Changes to a minibinder against a fungal methyltransferase domain

The target is a methylated-DNA-[protein]-cysteine S-methyltransferase DNA binding domain-containing protein from Agaricomycotina.

Target sequence: MGDVADLTAKTYELVRLIPLGMVTTYDTPVALLRAGHIAKLAGYPNYSRHVGNALKSLPPTSEIPWQRVISSKGLISPRGDQGQGVARQKDRLEQEGVEVETLAGTGGERVDLRRWGWFPEEVPEAVT

Starting binder: NSDEHRRRAWRYWDRVKRVIKSGGEGVDETIREIEEFLRELENEDSLRARAIKILLRTLLRAARRVRAAQ

Every structure and outcome here is a computed prediction, and none has been tested by experiment.

1. Q: What happens when the binder takes p.Arg48Glu and p.Ile52Trp, both in helix 3? A: The modelled interaction gets weaker. One change reverses a charge and the other adds a bulky ring, but neither the start nor the variant has a reliable placement on the target, so contacts cannot explain the difference. The start remains the working design.

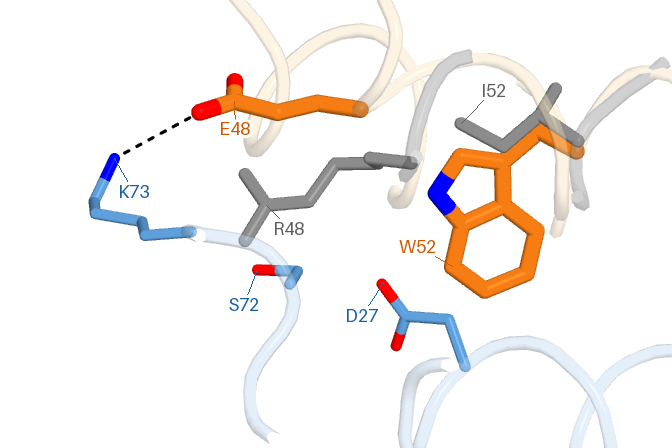
Changes p.Arg48Glu and p.Ile52Trp with target Asp27, Ser72 and Lys73, the old binder overlaid on the new pose; in close-ups, old side chains are gray, new ones orange and target residues blue. Only one of the repeated predictions is pictured each time, with dashes for its possible hydrogen bonds; the text follows the consensus of the predictions, so the two can differ.

2. Q: How does the binder fare with p.Arg6His in helix 1 and p.Leu55Phe in helix 3? A: The pair is computed to be unfavorable and is dropped. Both changes replace a flexible side chain with a flat ring. The binding mode stays uncertain, leaving no contacts to interpret.

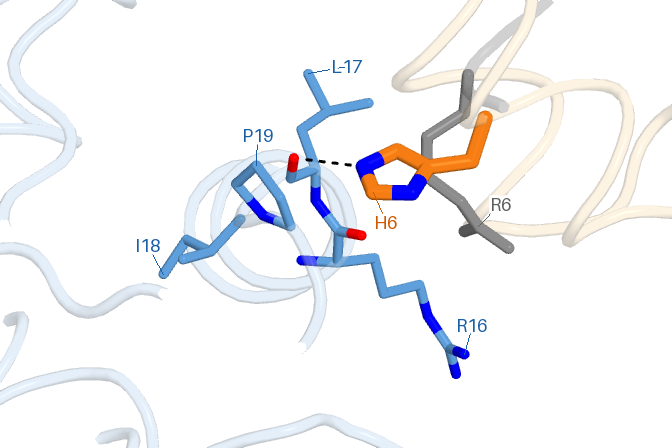
Change p.Arg6His with target Arg16, Leu17, Ile18 and Pro19.

3. Q: What about p.Leu59Ile with p.Arg65Lys, both in the binder's helix 3? A: These are predicted to be deleterious and are not kept. Each preserves its position's chemistry, hydrophobic or positive, and without a dependable pose the cause is unknown.

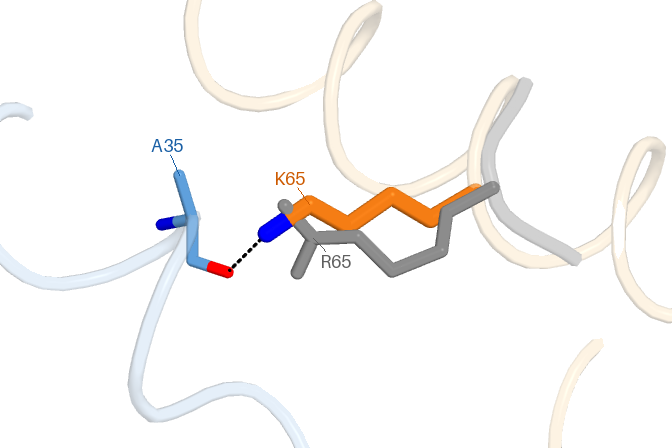
Change p.Arg65Lys with target Ala35, the old binder overlaid on the new pose.

4. Q: Suppose the binder's p.Leu55Phe is combined with p.Ile20Asp in helix 1? A: The modelled interaction is weaker than the start's, which is retained. The binder still finds no clear placement. Phe55 has now appeared in two unfavorable variants, but never alone, so its own effect is unresolved.

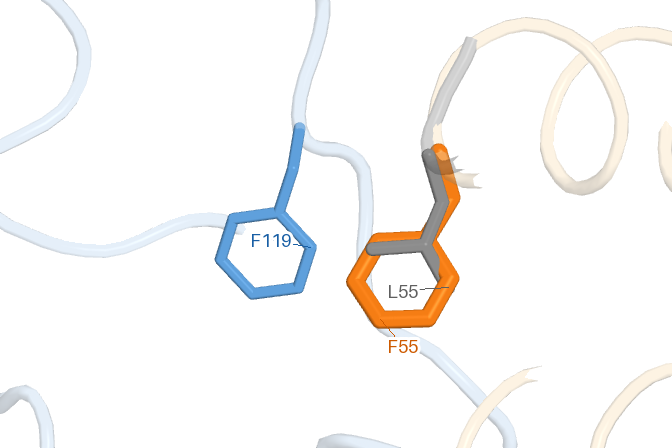
Change p.Leu55Phe with target Phe119, the old binder overlaid on the new pose.

5. Q: What follows from the binder changes p.Trp10Gln in helix 1 and p.Leu55Val in helix 3? A: The modelled interaction gets much stronger, and this variant becomes the working design. A well-defined pose appears where there was none. Binder Gln10 hydrogen-bonds to the backbone of target Arg16, Leu17 and Ile18 and rests against Pro19, while binder Val55 packs against target Trp118. Glutamine's amide can both donate and accept hydrogen bonds, which plausibly suits exposed backbone better than tryptophan's large ring. Since the changes arrive together, neither can claim the gain alone.

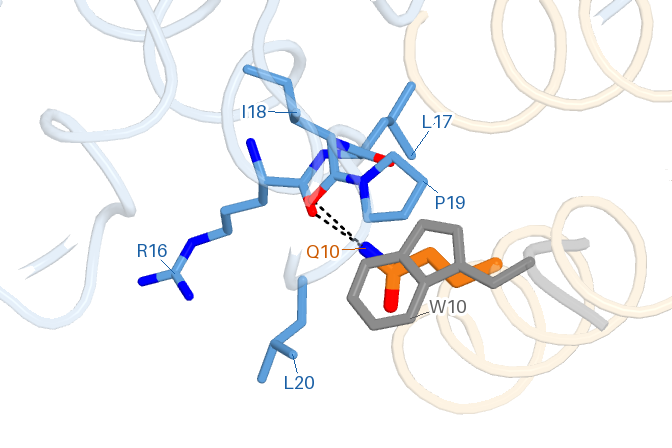
Change p.Trp10Gln with target Arg16, Leu17, Ile18, Pro19 and Leu20.

6. Q: What do p.Ile20Val in helix 1 and p.Arg61Ala in helix 3 do to the binder? A: They are computed to be highly unfavorable and are discarded. In the working design, binder Ile20 lies against target Pro124 and Ala126, and binder Arg61 hydrogen-bonds to the backbone of target Glu121. The variant loses its defined pose. Valine has less reach and alanine has no side-chain donor, so either change could loosen the hold on the target's C-terminal loop.

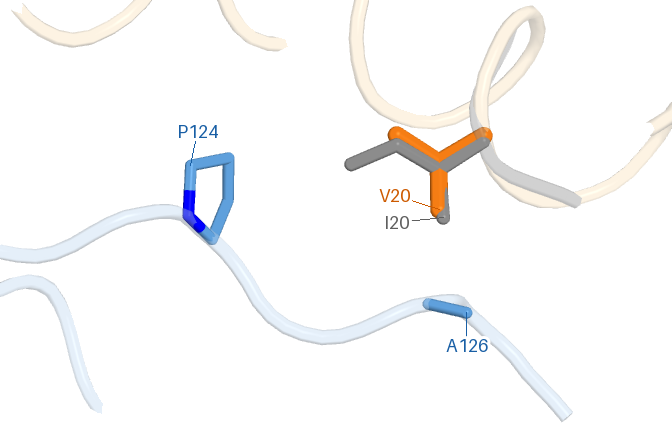
Change p.Ile20Val with target Pro124 and Ala126, the variant overlaid on the earlier pose.

7. Q: And if the binder carries p.Lys17Gln in helix 1 and p.Ala62Asn in helix 3? A: The modelled interaction weakens sharply, so both are left behind. Binder Lys17 packs against target Met22, Pro124 and Val127, and binder Ala62 against target Val123 and Pro124; the variant has no reliable placement. These neighbors are nonpolar, and lysine's long carbon chain and alanine's methyl probably suit them better than amides do.

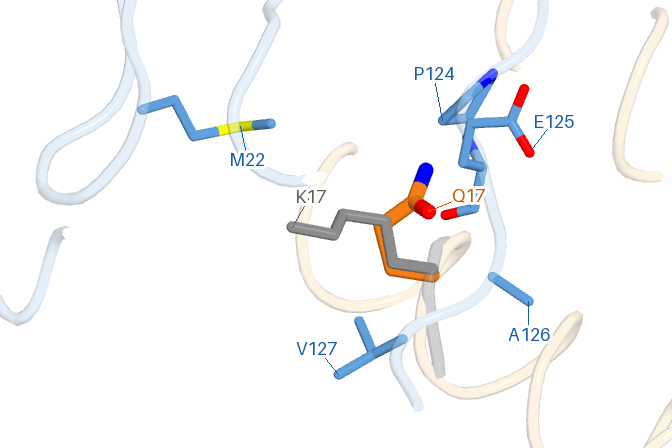
Change p.Lys17Gln with target Met22, Pro124, Glu125, Ala126 and Val127, the variant overlaid on the earlier pose.

8. Q: Where do p.Leu47Pro and p.Leu59Val, both in helix 3, leave the binder? A: The prediction is strongly deleterious, and the working design stands. Binder Leu47 sits against target Lys10, Leu14 and Ile38, and binder Leu59 against target Pro124. After the changes, the pose is uncertain. Both replacements are shorter than leucine and may fit less well; proline also constrains the backbone.

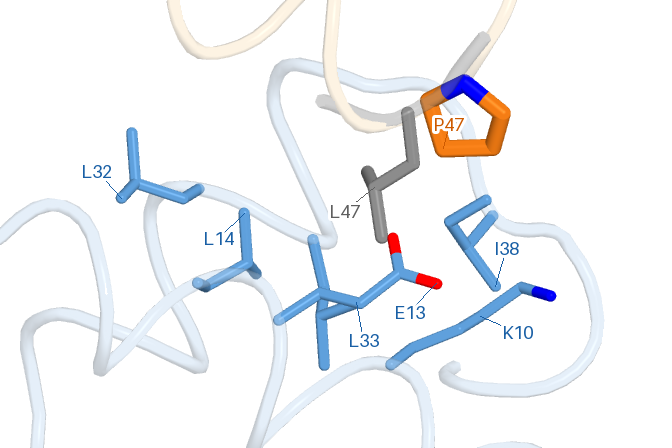
Change p.Leu47Pro with target Lys10, Glu13, Leu14, Leu32, Leu33 and Ile38, the variant overlaid on the earlier pose.

9. Q: What is the effect of the binder changes p.Arg6Lys and p.Leu59Phe? A: A much weaker modelled interaction results, and neither is kept. Binder Arg6 packs against target Arg16 and Leu17, and binder Leu59 against target Pro124, but the variant cannot be placed with confidence. Lysine preserves the charge, whereas phenylalanine adds bulk that might crowd Pro124. The pair does not reveal which matters.

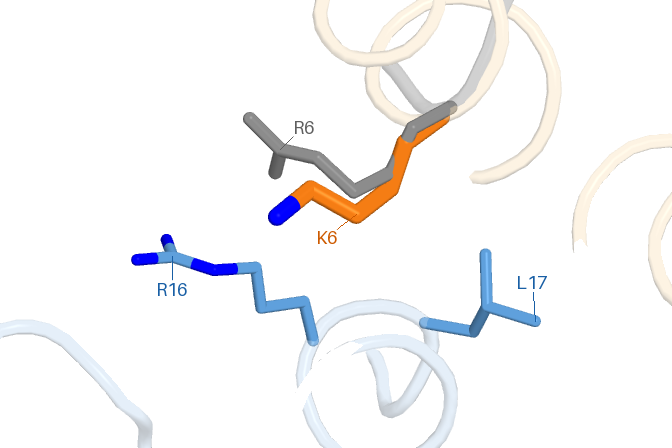
Change p.Arg6Lys with target Arg16 and Leu17, the variant overlaid on the earlier pose.

10. Q: How does the binder respond to p.Gln10Asp with p.Ile52Ser? A: The combination is computed to be very unfavorable and is set aside. Binder Gln10 bonds to the backbone of target Arg16, Leu17 and Ile18, binder Ile52 covers target Leu17, and the variant has no settled pose. Aspartate is shorter and, when charged, cannot donate hydrogen bonds to backbone carbonyls. Serine offers little nonpolar surface. Either could account for the loss.

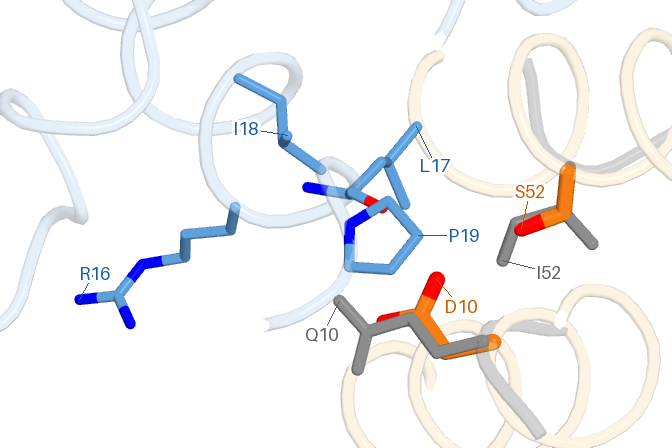
Changes p.Gln10Asp and p.Ile52Ser with target Arg16, Leu17, Ile18 and Pro19, the variant overlaid on the earlier pose.

11. Q: What does the binder's p.Val55Ile do by itself? A: It is predicted to be beneficial and joins the working design. Val55 packs against target Trp118, whereas Ile55 reaches target Leu17 as well. The extra carbon probably fills a hydrophobic gap while keeping valine's branching near the backbone. The gain comes even though binder Ile20 loses touch with target Ala126, and binder Lys21 with target Val127.

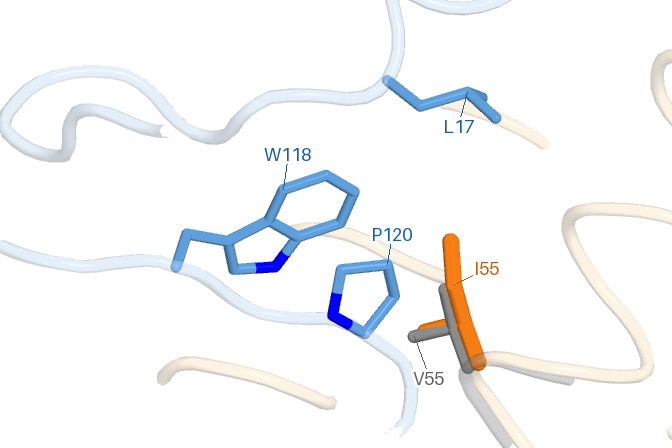
Change p.Val55Ile with target Leu17, Trp118 and Pro120.

12. Q: What comes of p.Trp13Val in the binder's helix 1 and p.Arg50Phe in its helix 3? A: The modelled interaction gets far weaker, and both are rejected. Binder Trp13 spans target Met22, Trp118, Pro120 and Pro124, while Val13 makes no lasting contact. Binder Arg50 hydrogen-bonds to the backbone of target Gly36 and His37 and packs against Ile38; Phe50 touches target Lys10 and Ile38 without those bonds. The pose shifts, parting binder Arg6 from target Arg16 and breaking binder Gln10's bonds to the backbone of target Arg16 and Leu17. Lost packing and lost hydrogen bonds may both contribute.

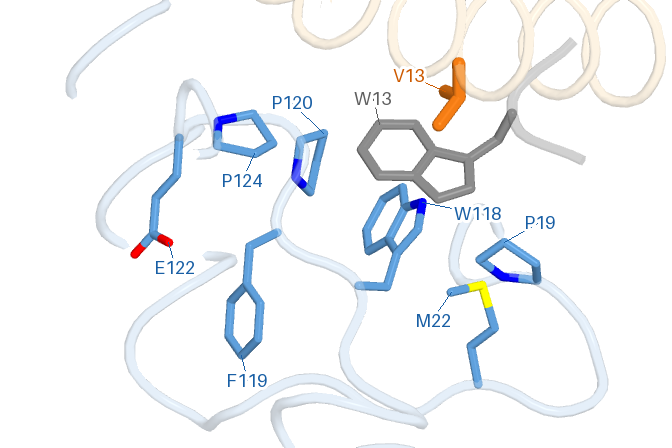
Change p.Trp13Val with target Pro19, Met22, Trp118, Phe119, Pro120, Glu122 and Pro124.

13. Q: What about p.Ala51Asp alone, in the binder's helix 3? A: This is predicted to be severely deleterious, so alanine stays. Binder Ala51 only grazes target Leu14 and Leu17, yet with aspartate the defined pose disappears. Burying a charge beside these leucines is probably costly. A residue can contribute little contact and still be sensitive to replacement.

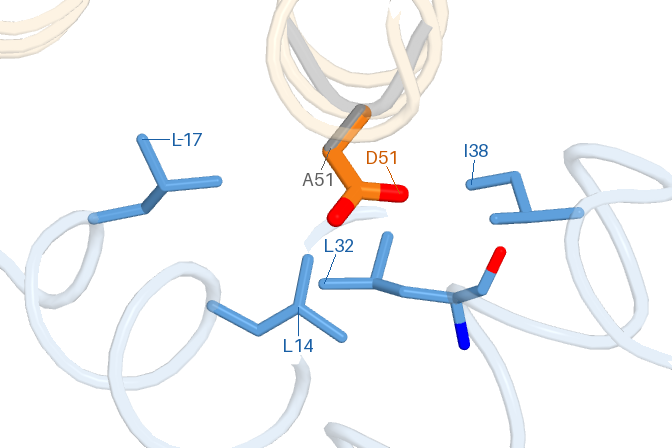
Change p.Ala51Asp with target Leu14, Leu17, Leu32 and Ile38, the variant overlaid on the earlier pose.

14. Q: How does p.Leu47Phe affect the binder? A: It is computed to be strongly unfavorable and is not adopted. Phe47 keeps leucine's contacts with target Lys10, Glu13, Leu14 and Ile38 and adds Leu33, while binder Ile20 regains target Ala126. These contacts do not explain the decline. Perhaps a flat ring fits the site less well than leucine's branched tip.

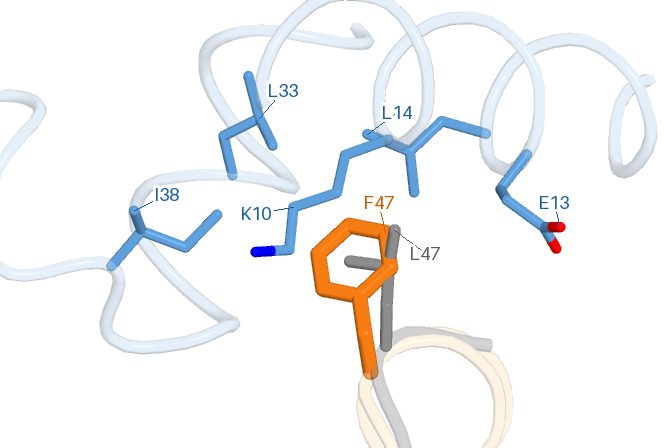
Change p.Leu47Phe with target Lys10, Glu13, Leu14, Leu33 and Ile38.

15. Q: Suppose the binder takes p.Arg6Leu and p.Leu47His? A: The modelled interaction becomes much weaker, and the working design is unchanged. Binder Leu6 touches target Arg16 and Leu17, as arginine does. Binder His47 retains target Lys10 and Ile38 but gives up Glu13 and Leu14. Added contacts, from binder Ile20 to target Ala126 and binder Ile55 to target Pro120, do not rescue it. Another poor fit at position 47 seems likely, though Leu6 is not tested separately.

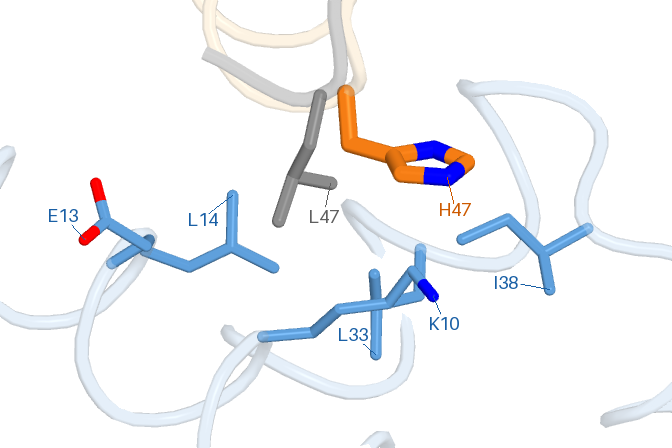
Change p.Leu47His with target Lys10, Glu13, Leu14, Leu33 and Ile38.

16. Q: What happens with the binder changes p.Leu47Met and p.Ala51Leu? A: The pair is predicted to be deleterious and is not carried forward. Binder Met47 keeps target Lys10, Glu13 and Ile38 but loses Leu14. Binder Leu51 packs against target Leu14, Leu17, Leu32 and Ile38, well beyond alanine's light touch. Meanwhile, binder Ile54 loses target Leu32, and binder Ile20 gains target Ala126. The larger residue at 51 may displace a neighbor, or methionine may fit less snugly.

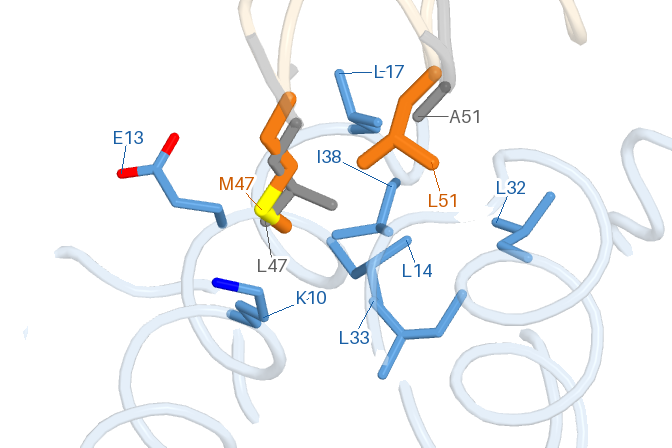
Changes p.Leu47Met and p.Ala51Leu with target Lys10, Glu13, Leu14, Leu17, Leu32, Leu33 and Ile38.

17. Q: What is the result of p.Arg6Ile with p.Arg65His in the binder? A: The modelled interaction gets stronger, and both enter the working design. Binder Ile6 packs against target Arg16 and Leu17, as Arg6 does. Binder Arg65 just brushes target Val123, and His65 has no persistent contact. Removing a positive charge beside target Arg16 could help, but Leu6 does that too in an unfavorable pair. The contacts do not settle which change is responsible.

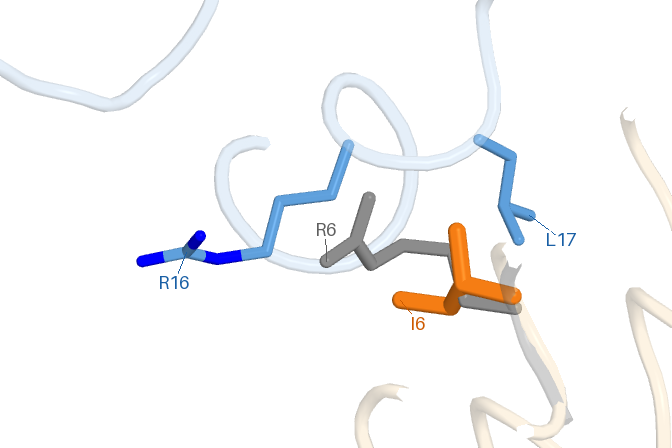
Change p.Arg6Ile with target Arg16 and Leu17.

18. Q: What does p.Trp13Phe do to the binder? A: A large loss in the modelled interaction follows, so tryptophan stays. Like Trp13, Phe13 packs against target Met22, Trp118 and Pro124, but it misses Pro120. The site appears to need tryptophan's broad double ring, which also fits the loss of contact seen with valine.

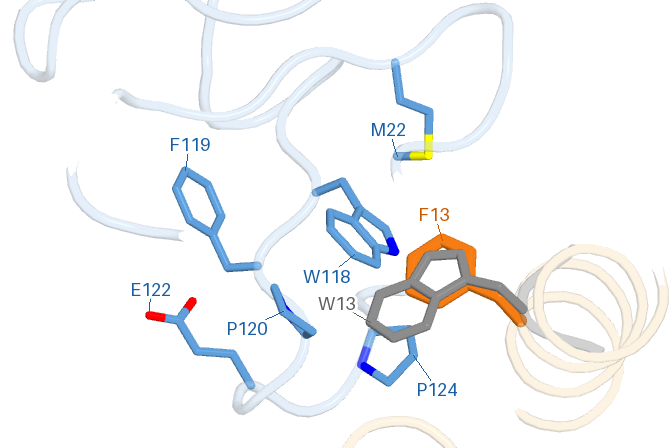
Change p.Trp13Phe with target Met22, Trp118, Phe119, Pro120, Glu122 and Pro124.

The best design overall is variant 17, which differs from the start by p.Arg6Ile, p.Trp10Gln, p.Leu55Ile and p.Arg65His. Its predicted interaction is far stronger, and its interface is modelled with confidence.

Final binder: NSDEHIRRAQRYWDRVKRVIKSGGEGVDETIREIEEFLRELENEDSLRARAIKIILRTLLRAARHVRAAQ

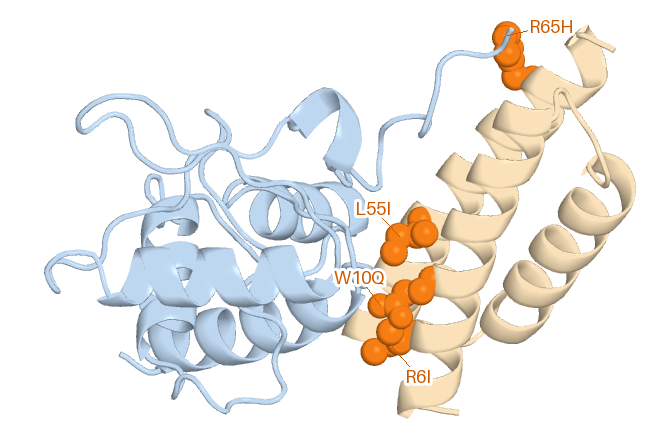
The whole final complex, with the target pale blue, the binder pale orange and side chains that differ from the start as orange spheres.

The predictions favor a binder that combines closely fitted nonpolar side chains with hydrogen bonds to the target's backbone. Single changes give the clearest evidence: tryptophan at binder position 13 across target Met22, Trp118, Pro120 and Pro124; leucine at 47 against target Leu14 and Ile38; isoleucine at 55 between target Leu17 and Trp118; and alanine over aspartate at 51.

The polar anchors, less directly tested, are binder Gln10 to the backbone of target Arg16, Leu17 and Ile18, binder Arg50 to that of target Gly36 and His37, and binder Thr58 and Arg61 to that of target Pro120 and Glu121, respectively. Binder Arg48 forms a salt bridge with target Glu13, though it also lies near the like charge of target Arg16. Binder Ile6, Lys17, Ile20, Ile52, Ile54, Leu59 and Ala62 supply the surrounding packing.

The predictions argue against a smaller residue at binder position 13, a ring at 47, a negative charge at 51 and, more tentatively, removing the hydrogen-bond donors at 10, 50 and 61. Against this target, they favor a close fit over simply adding contacts.